# Reshaping a minibinder against a DUF3127 domain

The surface this binder covers is a set of β-strands, with aromatic and charged side chains exposed, and an adjoining glycine-containing loop. It belongs to a DUF3127 domain-containing protein from the Bacteroidota/Chlorobiota group. The binder has 63 residues and three helices. Every structure and every effect on binding described here comes from computation, not experiment.

Target sequence: MEISGNIIQVLPLQSGEGKNGPWKKQDFVIETESQYPKKVCISMWGDRIDENMIKVGNGVTASIDVESREYNGRWYTDVRAWKLEASTAGEGGDDISAPADIPAAVEGEDDLPF

Starting binder: SYNFERAMQYLSLFELFRYYNEGLSKKELVEEFVEYVKKQVGEDETELIEMIREMYYDYLDQQ

Folding the sequences together gives this model.
Amino acid sequence: MEISGNIIQVLPLQSGEGKNGPWKKQDFVIETESQYPKKVCISMWGDRIDENMIKVGNGVTASIDVESREYNGRWYTDVRAWKLEASTAGEGGDDISAPADIPAAVEGEDDLPF
Amino acid sequence: SYNFERAMQYLSLFELFRYYNEGLSKKELVEEFVEYVKKQVGEDETELIEMIREMYYDYLDQQ
């Protein structure tokens, strides 16, 4: 599934060394373009992180997996992007003035697509 | 509690950490992740650190 918006925040990169190689996780927040803008925190993992594209002010379309995990009756939902594309969001118009209306996601971890 | 929510927020990073540490025992995995968290938040965050350790052992036992 896909979600589009403008990046409004980039969180600190998390990284380290594992037994099976280095790992990294980049979180960022998009704001959807609609009458009622929504904020969605999205995670990307590993080599698919595009540092040039993940900057405040950029319009993007993210291909995402949404998954929840449960612990002791509490549910935690992750929105993880496996592909990120530049977007000049705008719905059939010459001006980009209205945000898309996309449901908000909660923070959480999804399994990698691999 | 505040520290419970902080501990829950580490779960998505823990799953990434698990992926890059396949082959570690449950004990090795949790304790190495705890060492990473200590470096991030400081060793004086003893309540948070112990809550992550306990929660993540329990989390793995439920899988």

Each design is made from the best design so far and compared with it. Substitutions are always in the binder.

## Leu16→Arg

Leu16, on the first helix, packs against the target's Trp23, Lys25 and Trp45. Predicted binding after Leu16→Arg is worse than that of the starting design. No reliable pose emerges, but a positive charge is probably unwelcome between two tryptophans and a lysine.

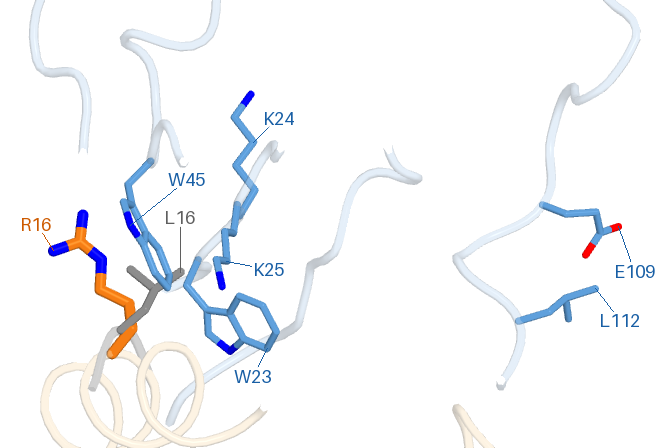
Leu16→Arg near target Trp23, Lys25 and Trp45, with the old side chain gray, the new one orange and target residues blue. In every panel, a dashed line is a polar contact in that particular model; the text follows the consensus of the predictions, so the two can differ.

## Gln9→Pro, Leu13→Phe, Glu22→Pro and Tyr36→Phe

Gln9 grazes the target's Tyr76, Leu13 lies on Gln14, Trp23 and Lys25, Glu22 makes a backbone hydrogen bond to Asn20, and Tyr36 leans on Trp23. All told, this variant is predicted to bind far more weakly. It cannot be placed with confidence. Proline inside the first helix is an obvious suspect, though any of the four could contribute.

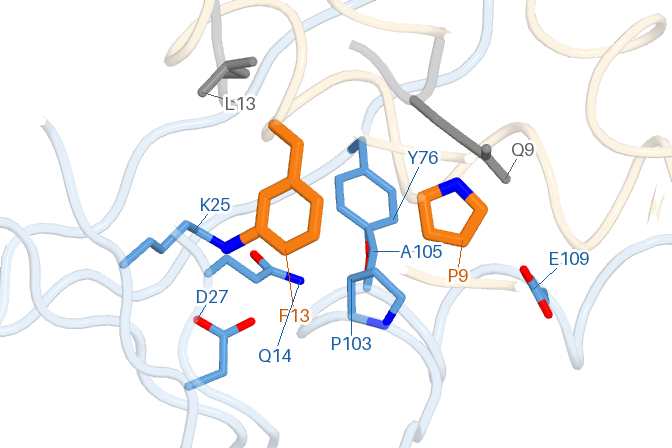
Leu13→Phe and Gln9→Pro near target Gln14, Lys25 and Tyr76.

## Phe14→Leu and Leu24→Tyr

Phe14 has no persistent target contact, while Leu24, in the loop after the first helix, rests on the target's Lys19. This form of the binder is modelled to grip less tightly. Tyr24 keeps that contact and Leu14 makes none, but the binder's Leu13 loses the target's Gln14, perhaps through a small shift of the helix.

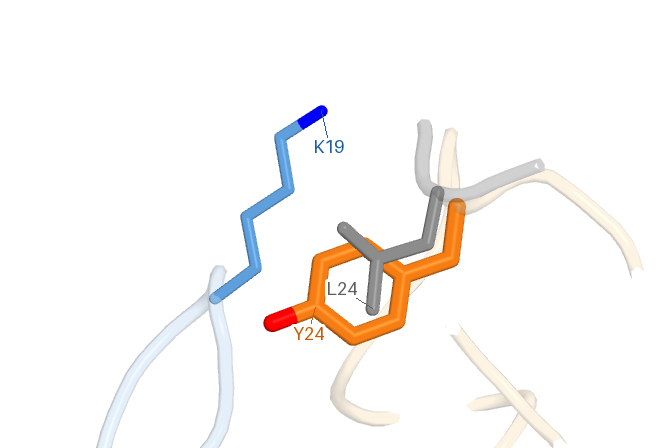
Leu24→Tyr beside target Lys19.

## Gln40→Glu

Gln40, on the second helix, makes no steady contact with the target. In the computational screen, Gln40→Glu is predicted to strengthen binding greatly. Glu40 packs against the target's Gln14 and hydrogen-bonds to it. A carboxylate is a stronger acceptor than an amide, which plausibly gives this helix an extra anchor. The substitution is carried forward.

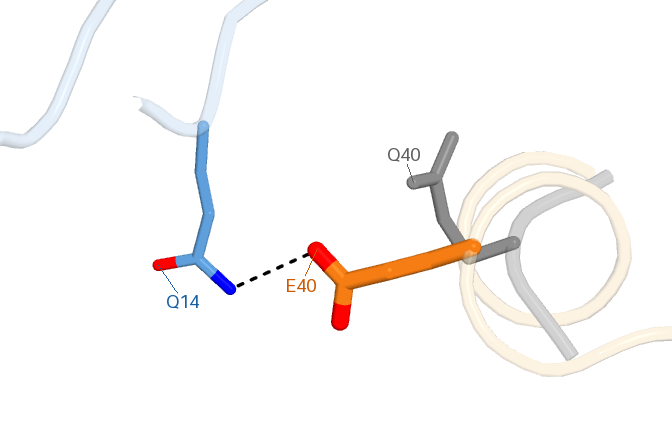
Gln40→Glu beside target Gln14.

## Glu15→Val and Glu32→Pro

Glu15, on the first helix, lies against the target's Arg69; Glu32, on the second, is off the interface. After both substitutions, the binder is expected to hold on about as tightly as the best design so far. Val15 still meets Arg69, while the binder's Tyr19 gains Trp45 and its Glu22 a backbone bond to Lys19. An acid at 15 seems dispensable here, but neither change is kept.

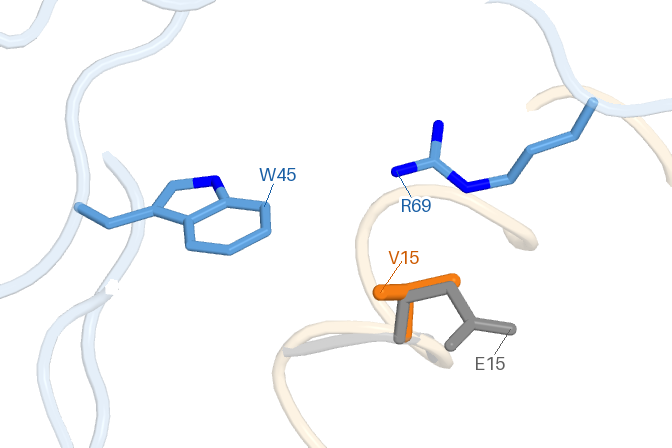
Glu15→Val near target Trp45 and Arg69.

## Leu16→Ile

Leu16 sits among the target's Trp23, Lys25 and Trp45. Computed binding after Leu16→Ile is worse than that of the best design so far. Ile16 keeps the tryptophans but misses Lys25, and the binder's Tyr20 and Glu40 stop packing on Gly21 and Gln14, respectively. Hydrophobicity alone is apparently insufficient: isoleucine branches closer to the backbone and probably fits less well.

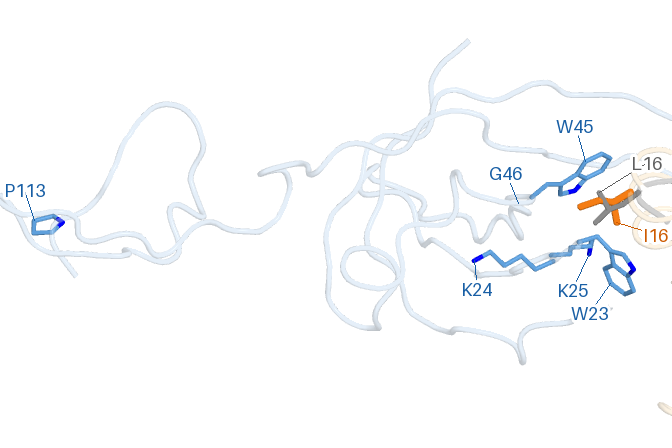
Leu16→Ile among target Trp23, Lys25 and Trp45.

## Glu15→Ser, Phe17→Asp, Glu40→Tyr and Gln62→His

Glu15 touches the target's Arg69, Phe17 packs on Trp23, Glu40 bonds to Gln14, and Gln62 meets Tyr71 and bonds to Asn72. Taken together, the variant is predicted to bind much more weakly. No dependable pose is found. Removing the Glu40 carboxylate and putting a charge against Trp23 are both plausible causes.

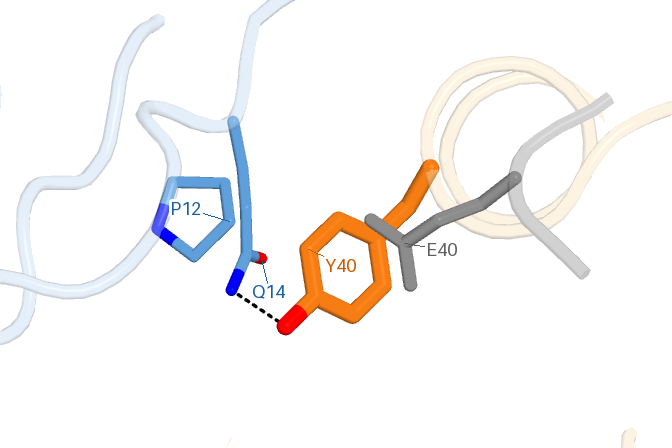
Glu40→Tyr near target Pro12 and Gln14.

## Glu32→Trp and Tyr59→His

Glu32 has no lasting target contact, and Tyr59, on the third helix, packs on the target's Tyr71. The doubly substituted form is modelled to grip less tightly. Trp32 only brushes Lys19, His59 leaves the interface, and the binder's Gln62 loses Tyr71 and Asn72. The end of the third helix seems to loosen, possibly because histidine is a poorer nonpolar partner.

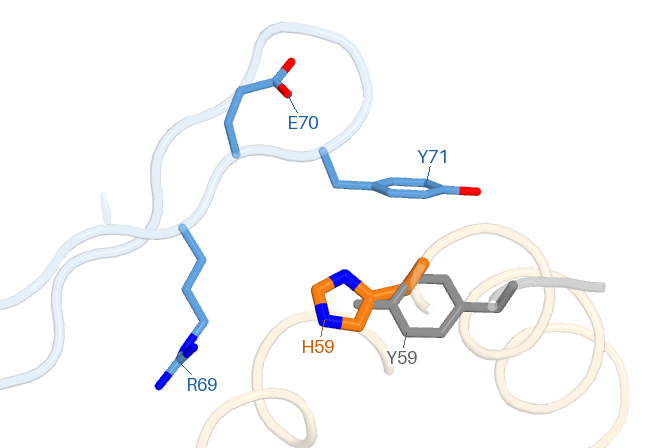
Tyr59→His near target Arg69, Glu70 and Tyr71.

## Glu5→Ala, Ser12→Thr, Leu13→Ile and Leu16→Ala

Along the first helix, Glu5 forms a salt bridge with the target's Arg74, Ser12 hydrogen-bonds to Asp78, and both leucines pack around Trp23 and Lys25. The screen predicts that these substitutions weaken binding sharply. The pose becomes uncertain. Ala16 would leave a cavity, and β-branched residues suit helices poorly, but these effects cannot be separated.

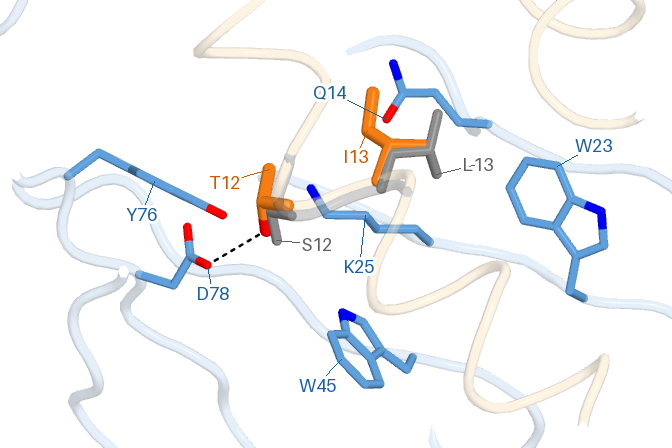
Ser12→Thr and Leu13→Ile near target Gln14, Trp23, Lys25 and Asp78.

## Glu5→Tyr and Tyr19→Ile

Glu5 pairs with the target's Arg74, and Tyr19, near the end of the first helix, touches Phe114 at the target's C-terminus. With both replaced, the binder is expected to hold on more tightly than the best design so far. Tyr5 makes no steady contact, Ile19 packs on Trp45, and the binder's Leu11 gains Arg69. The added nonpolar packing may outweigh an exposed salt bridge. Both substitutions are carried forward.

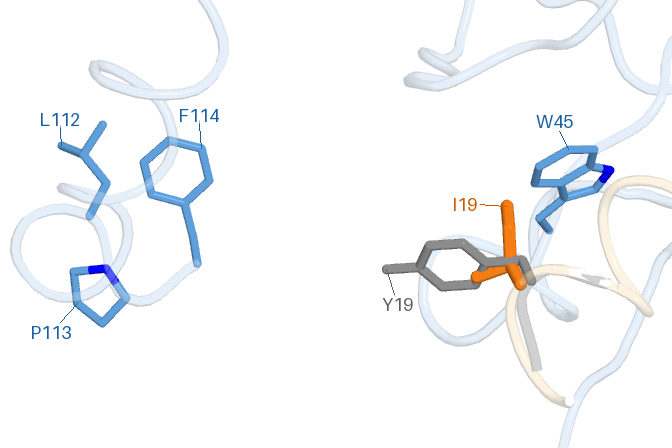
Tyr19→Ile near target Trp45 and Phe114.

## Phe4→Met and Tyr20→Gln

Phe4 packs on the target's Tyr71 and Arg74. Tyr20 covers Gly21, Pro22 and Trp23, and its backbone bonds to the backbone of Lys19 and Asn20. Predicted binding of this pair is on par with the best design so far. Met4 merely grazes Arg74, and Gln20 retains Trp23 and the backbone bonds, suggesting that those bonds matter more than the ring. The pair is not adopted.

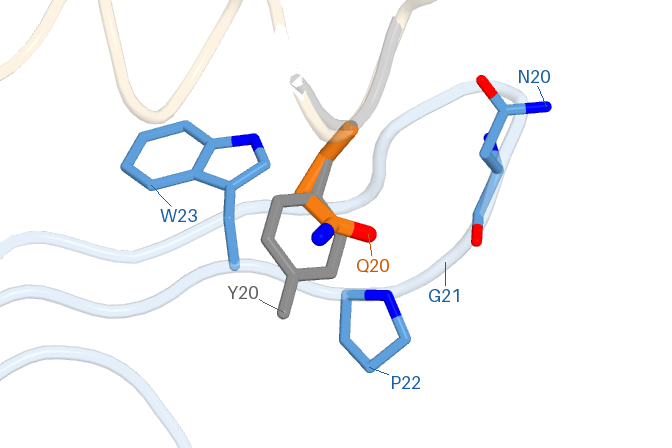
Tyr20→Gln near target Asn20, Gly21, Pro22 and Trp23, with the old binder laid onto the new pose.

## Tyr20→Gln, Glu22→Gln, Leu24→Lys and Tyr59→Ile

Tyr20, Glu22 and Leu24 all engage the target's loop around Lys19 and Asn20, while Tyr59 rests on Tyr71. Overall, the variant is predicted to bind more strongly. Gln20 keeps its backbone bonds, Gln22 bonds through its backbone to Lys19 as well as Asn20, Lys24 lies along Lys19, and Ile59 stays on Tyr71. Elsewhere, the binder's Leu16 gains the target's Lys24, Glu15 shifts toward Trp45 and the like-charged Glu67, and Gln62 eases off Tyr71. Better pairing of the loops may explain the gain, but no single substitution can claim it. All four are carried forward.

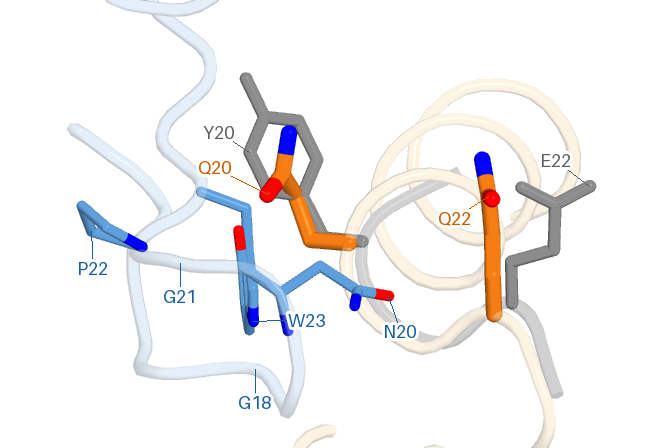
Tyr20→Gln and Glu22→Gln beside the target's Gly18, Asn20, Gly21 and Trp23.

## Phe17→Tyr and Asp58→Leu

Phe17 packs on the target's Trp23, and Asp58, on the third helix, both touches and hydrogen-bonds to Tyr71. This form is modelled to grip less tightly. Both new residues keep their packing, but leucine cannot make the hydrogen bond. That loss is the visible explanation, though the added hydroxyl at 17 may also cost something.

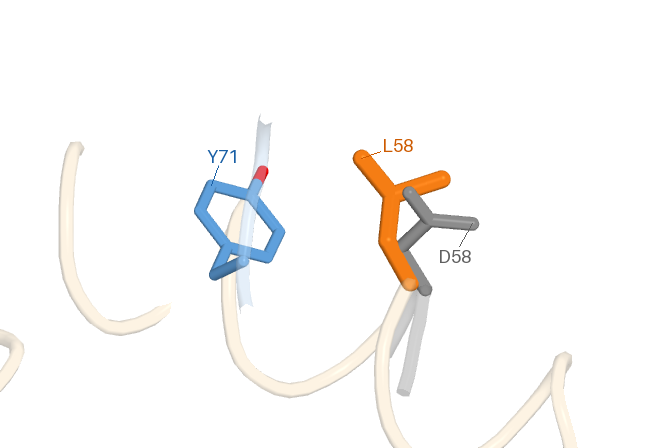
Asp58→Leu beside target Tyr71.

## Leu11→Phe and Glu54→Lys

Leu11, on the first helix, lies on the target's Arg69, and Glu54, on the third, skims Tyr71. In the screen, these substitutions are predicted to leave binding essentially unchanged. Phe11 adds Tyr76, Lys54 stays marginal, and the binder's Met8 trades Tyr71 for Arg74 and Trp75. The packing seems rearranged without being improved, and neither change is kept.

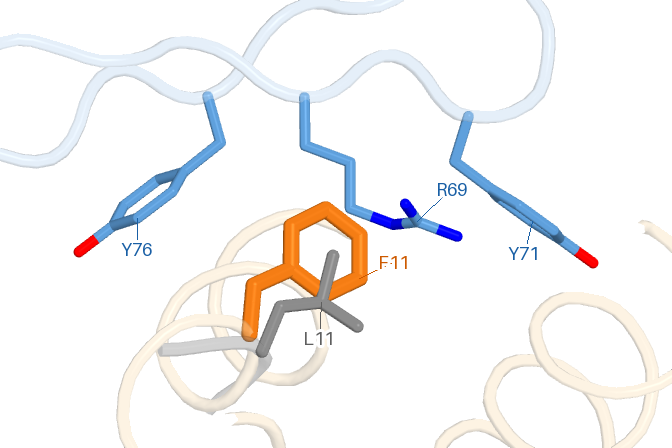
Leu11→Phe near target Arg69, Tyr71 and Tyr76.

## Asn21→Thr

Asn21, just past the first helix, packs on the target's Gly18 and hydrogen-bonds to the backbone of Lys19. After Asn21→Thr, the binder is expected to hold on far more loosely than the best design so far. Thr21 only brushes the loop, the hydrogen bond is gone, and Glu40 no longer packs on the target's Gln14. Asparagine's amide probably reaches a backbone group that the shorter, branched threonine cannot.

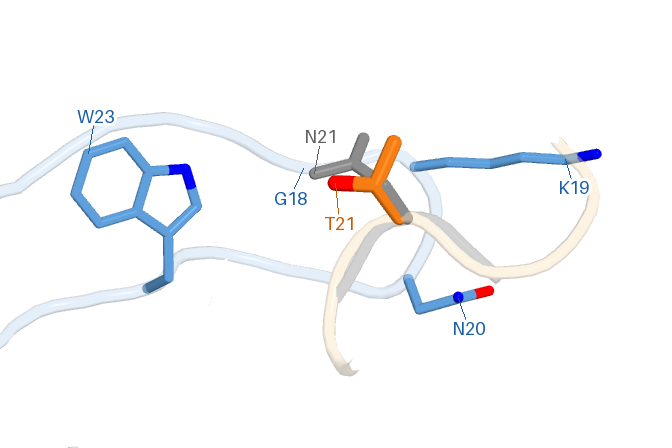
Asn21→Thr near target Gly18, Lys19 and Asn20.

## Leu13→Val and Gln62→Leu

Leu13 spans the target's Gln14, Trp23 and Lys25, whereas Gln62 hardly reaches Tyr71. Computed binding after these substitutions is worse than that of the best design so far. Val13 falls short of Gln14, and Leu62 makes no stable contact. The binder also loses Ser12's bond to Asp78 and Glu40's packing on Gln14, so the smaller valine may unsettle the seating of the helices.

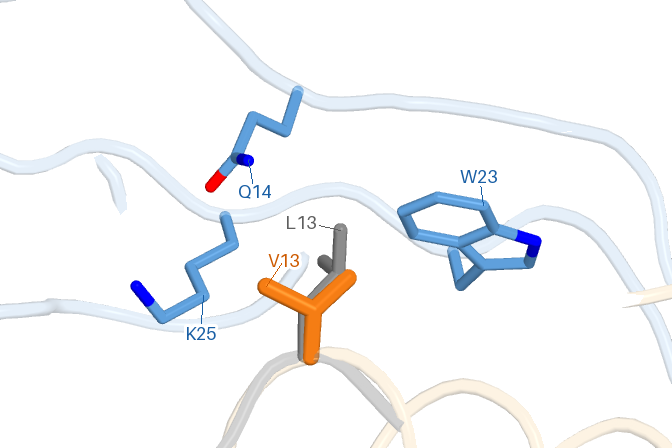
Leu13→Val near target Gln14, Trp23 and Lys25.

## Ser12→Phe, Leu13→Ile, Glu15→Asp and Gln22→Ile

Ser12 bonds to the target's Asp78, Leu13 packs around Trp23, Glu15 forms a salt bridge with Arg69, and Gln22 bonds through its backbone to Lys19 and Asn20. All told, the variant is predicted to bind far more weakly. It has no trustworthy pose. A phenyl ring in place of the small Ser12 hydroxyl could crowd the interface, although nothing isolates it.

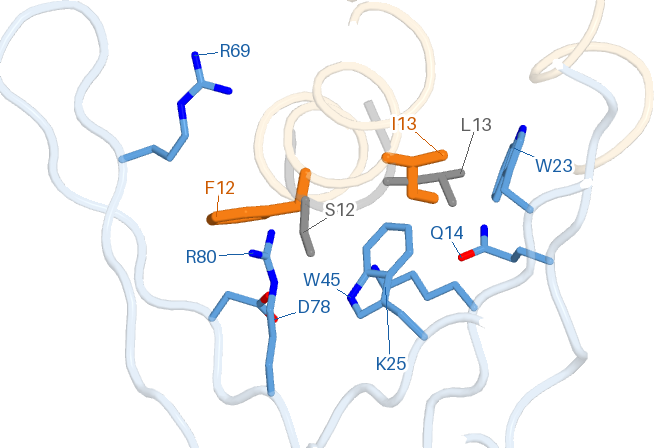
Ser12→Phe and Leu13→Ile near target Trp23, Lys25, Trp45 and Asp78.

## Phe4→Trp, Leu16→Ile, Gln20→Phe and Gly23→Ser

Phe4 rests on the target's Tyr71 and Arg74, Leu16 on Trp23, Lys24, Lys25 and Trp45, and Gln20 on Trp23; the binder's Gly23 grazes Lys19. This form is modelled to grip much less tightly. Trp4 adds Tyr76, Phe20 adds Gly21 and Pro22, and Ser23 bonds to Lys19. However, Ile16 misses Lys24, Gln22 loses its bond to Asn20, and Glu40 stops packing on Gln14. Leu16→Ile was unfavorable alone, and replacing glycine may strain the binder's loop.

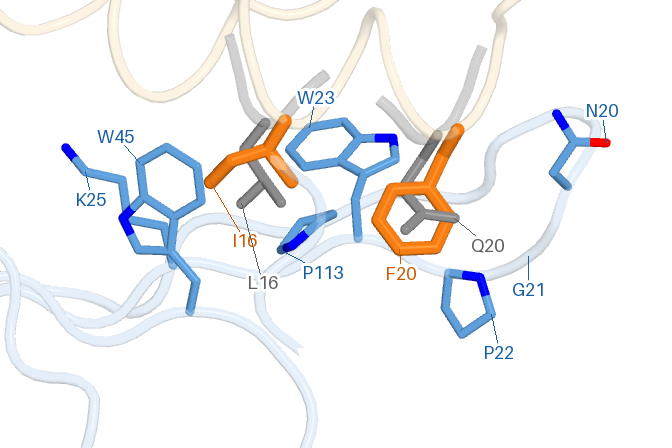
Gln20→Phe and Leu16→Ile near target Pro22, Trp23, Lys25 and Trp45.

## Glu15→Asp

Glu15 packs on the target's Trp45 and pairs with Arg69, but sits close to Glu67. The screen predicts that Glu15→Asp leaves binding about the same. Asp15 keeps Trp45 and the salt bridge while avoiding Glu67, so that repulsion was probably minor. Glu15 stays.

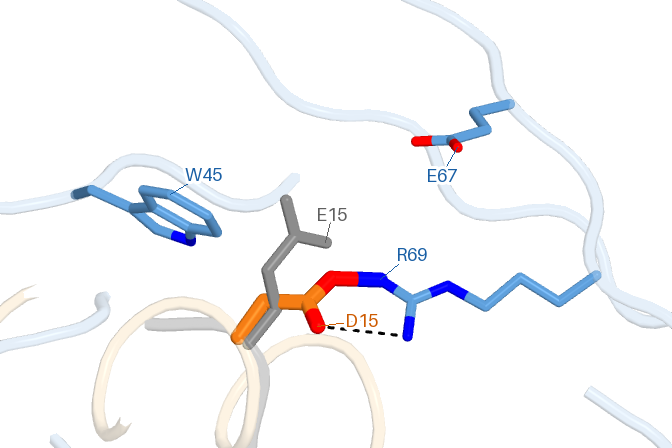
Glu15→Asp near target Trp45, Glu67 and Arg69.

## What this target wants from a binder

The best design overall carries Glu5→Tyr, Tyr19→Ile, Tyr20→Gln, Glu22→Gln, Leu24→Lys, Gln40→Glu and Tyr59→Ile. It has a confidently modelled interface and is predicted to bind far better than the start.

Final binder: SYNFYRAMQYLSLFELFRIQNQGKSKKELVEEFVEYVKKEVGEDETELIEMIREMYYDILDQQ

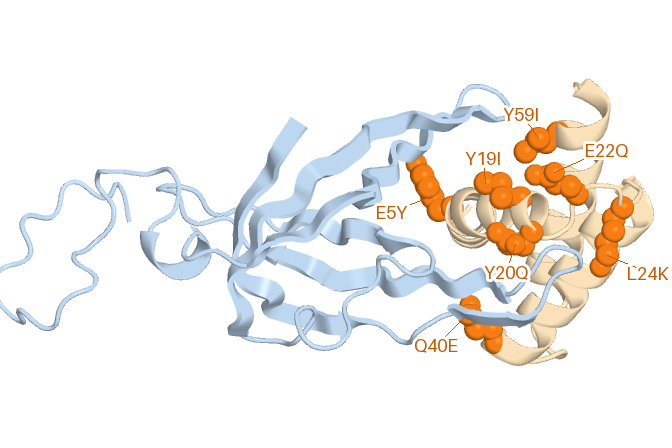
The final complex, with the target pale blue, the binder pale orange and side chains that differ from the start as orange spheres.

The predictions favor a nonpolar centre on the target's Trp23, Lys25 and Trp45, with Leu13, Leu16 and Phe17 from the first helix and Tyr36 from the second. Leu16 has the most direct support, since both arginine and isoleucine do worse. Every design replacing Leu13 also does worse, though always alongside other changes.

Around that centre, they favor well-placed hydrogen bonds: Glu40 to the target's Gln14, Asn21 to the backbone of Lys19, and backbone bonds from positions 20 and 22 to the same loop. Less directly, they support a small hydroxyl at 12 for Asp78, and Asp58 with a hydrophobic residue at 59 for Tyr71. Positions 4, 11 and 15 appear more forgiving, and the salt bridge from position 5 is expendable.

The modelled results argue against charge or β-branching in the nonpolar centre, against replacing Asn21 or Glu40, and against adding bulk simply to touch more of the target.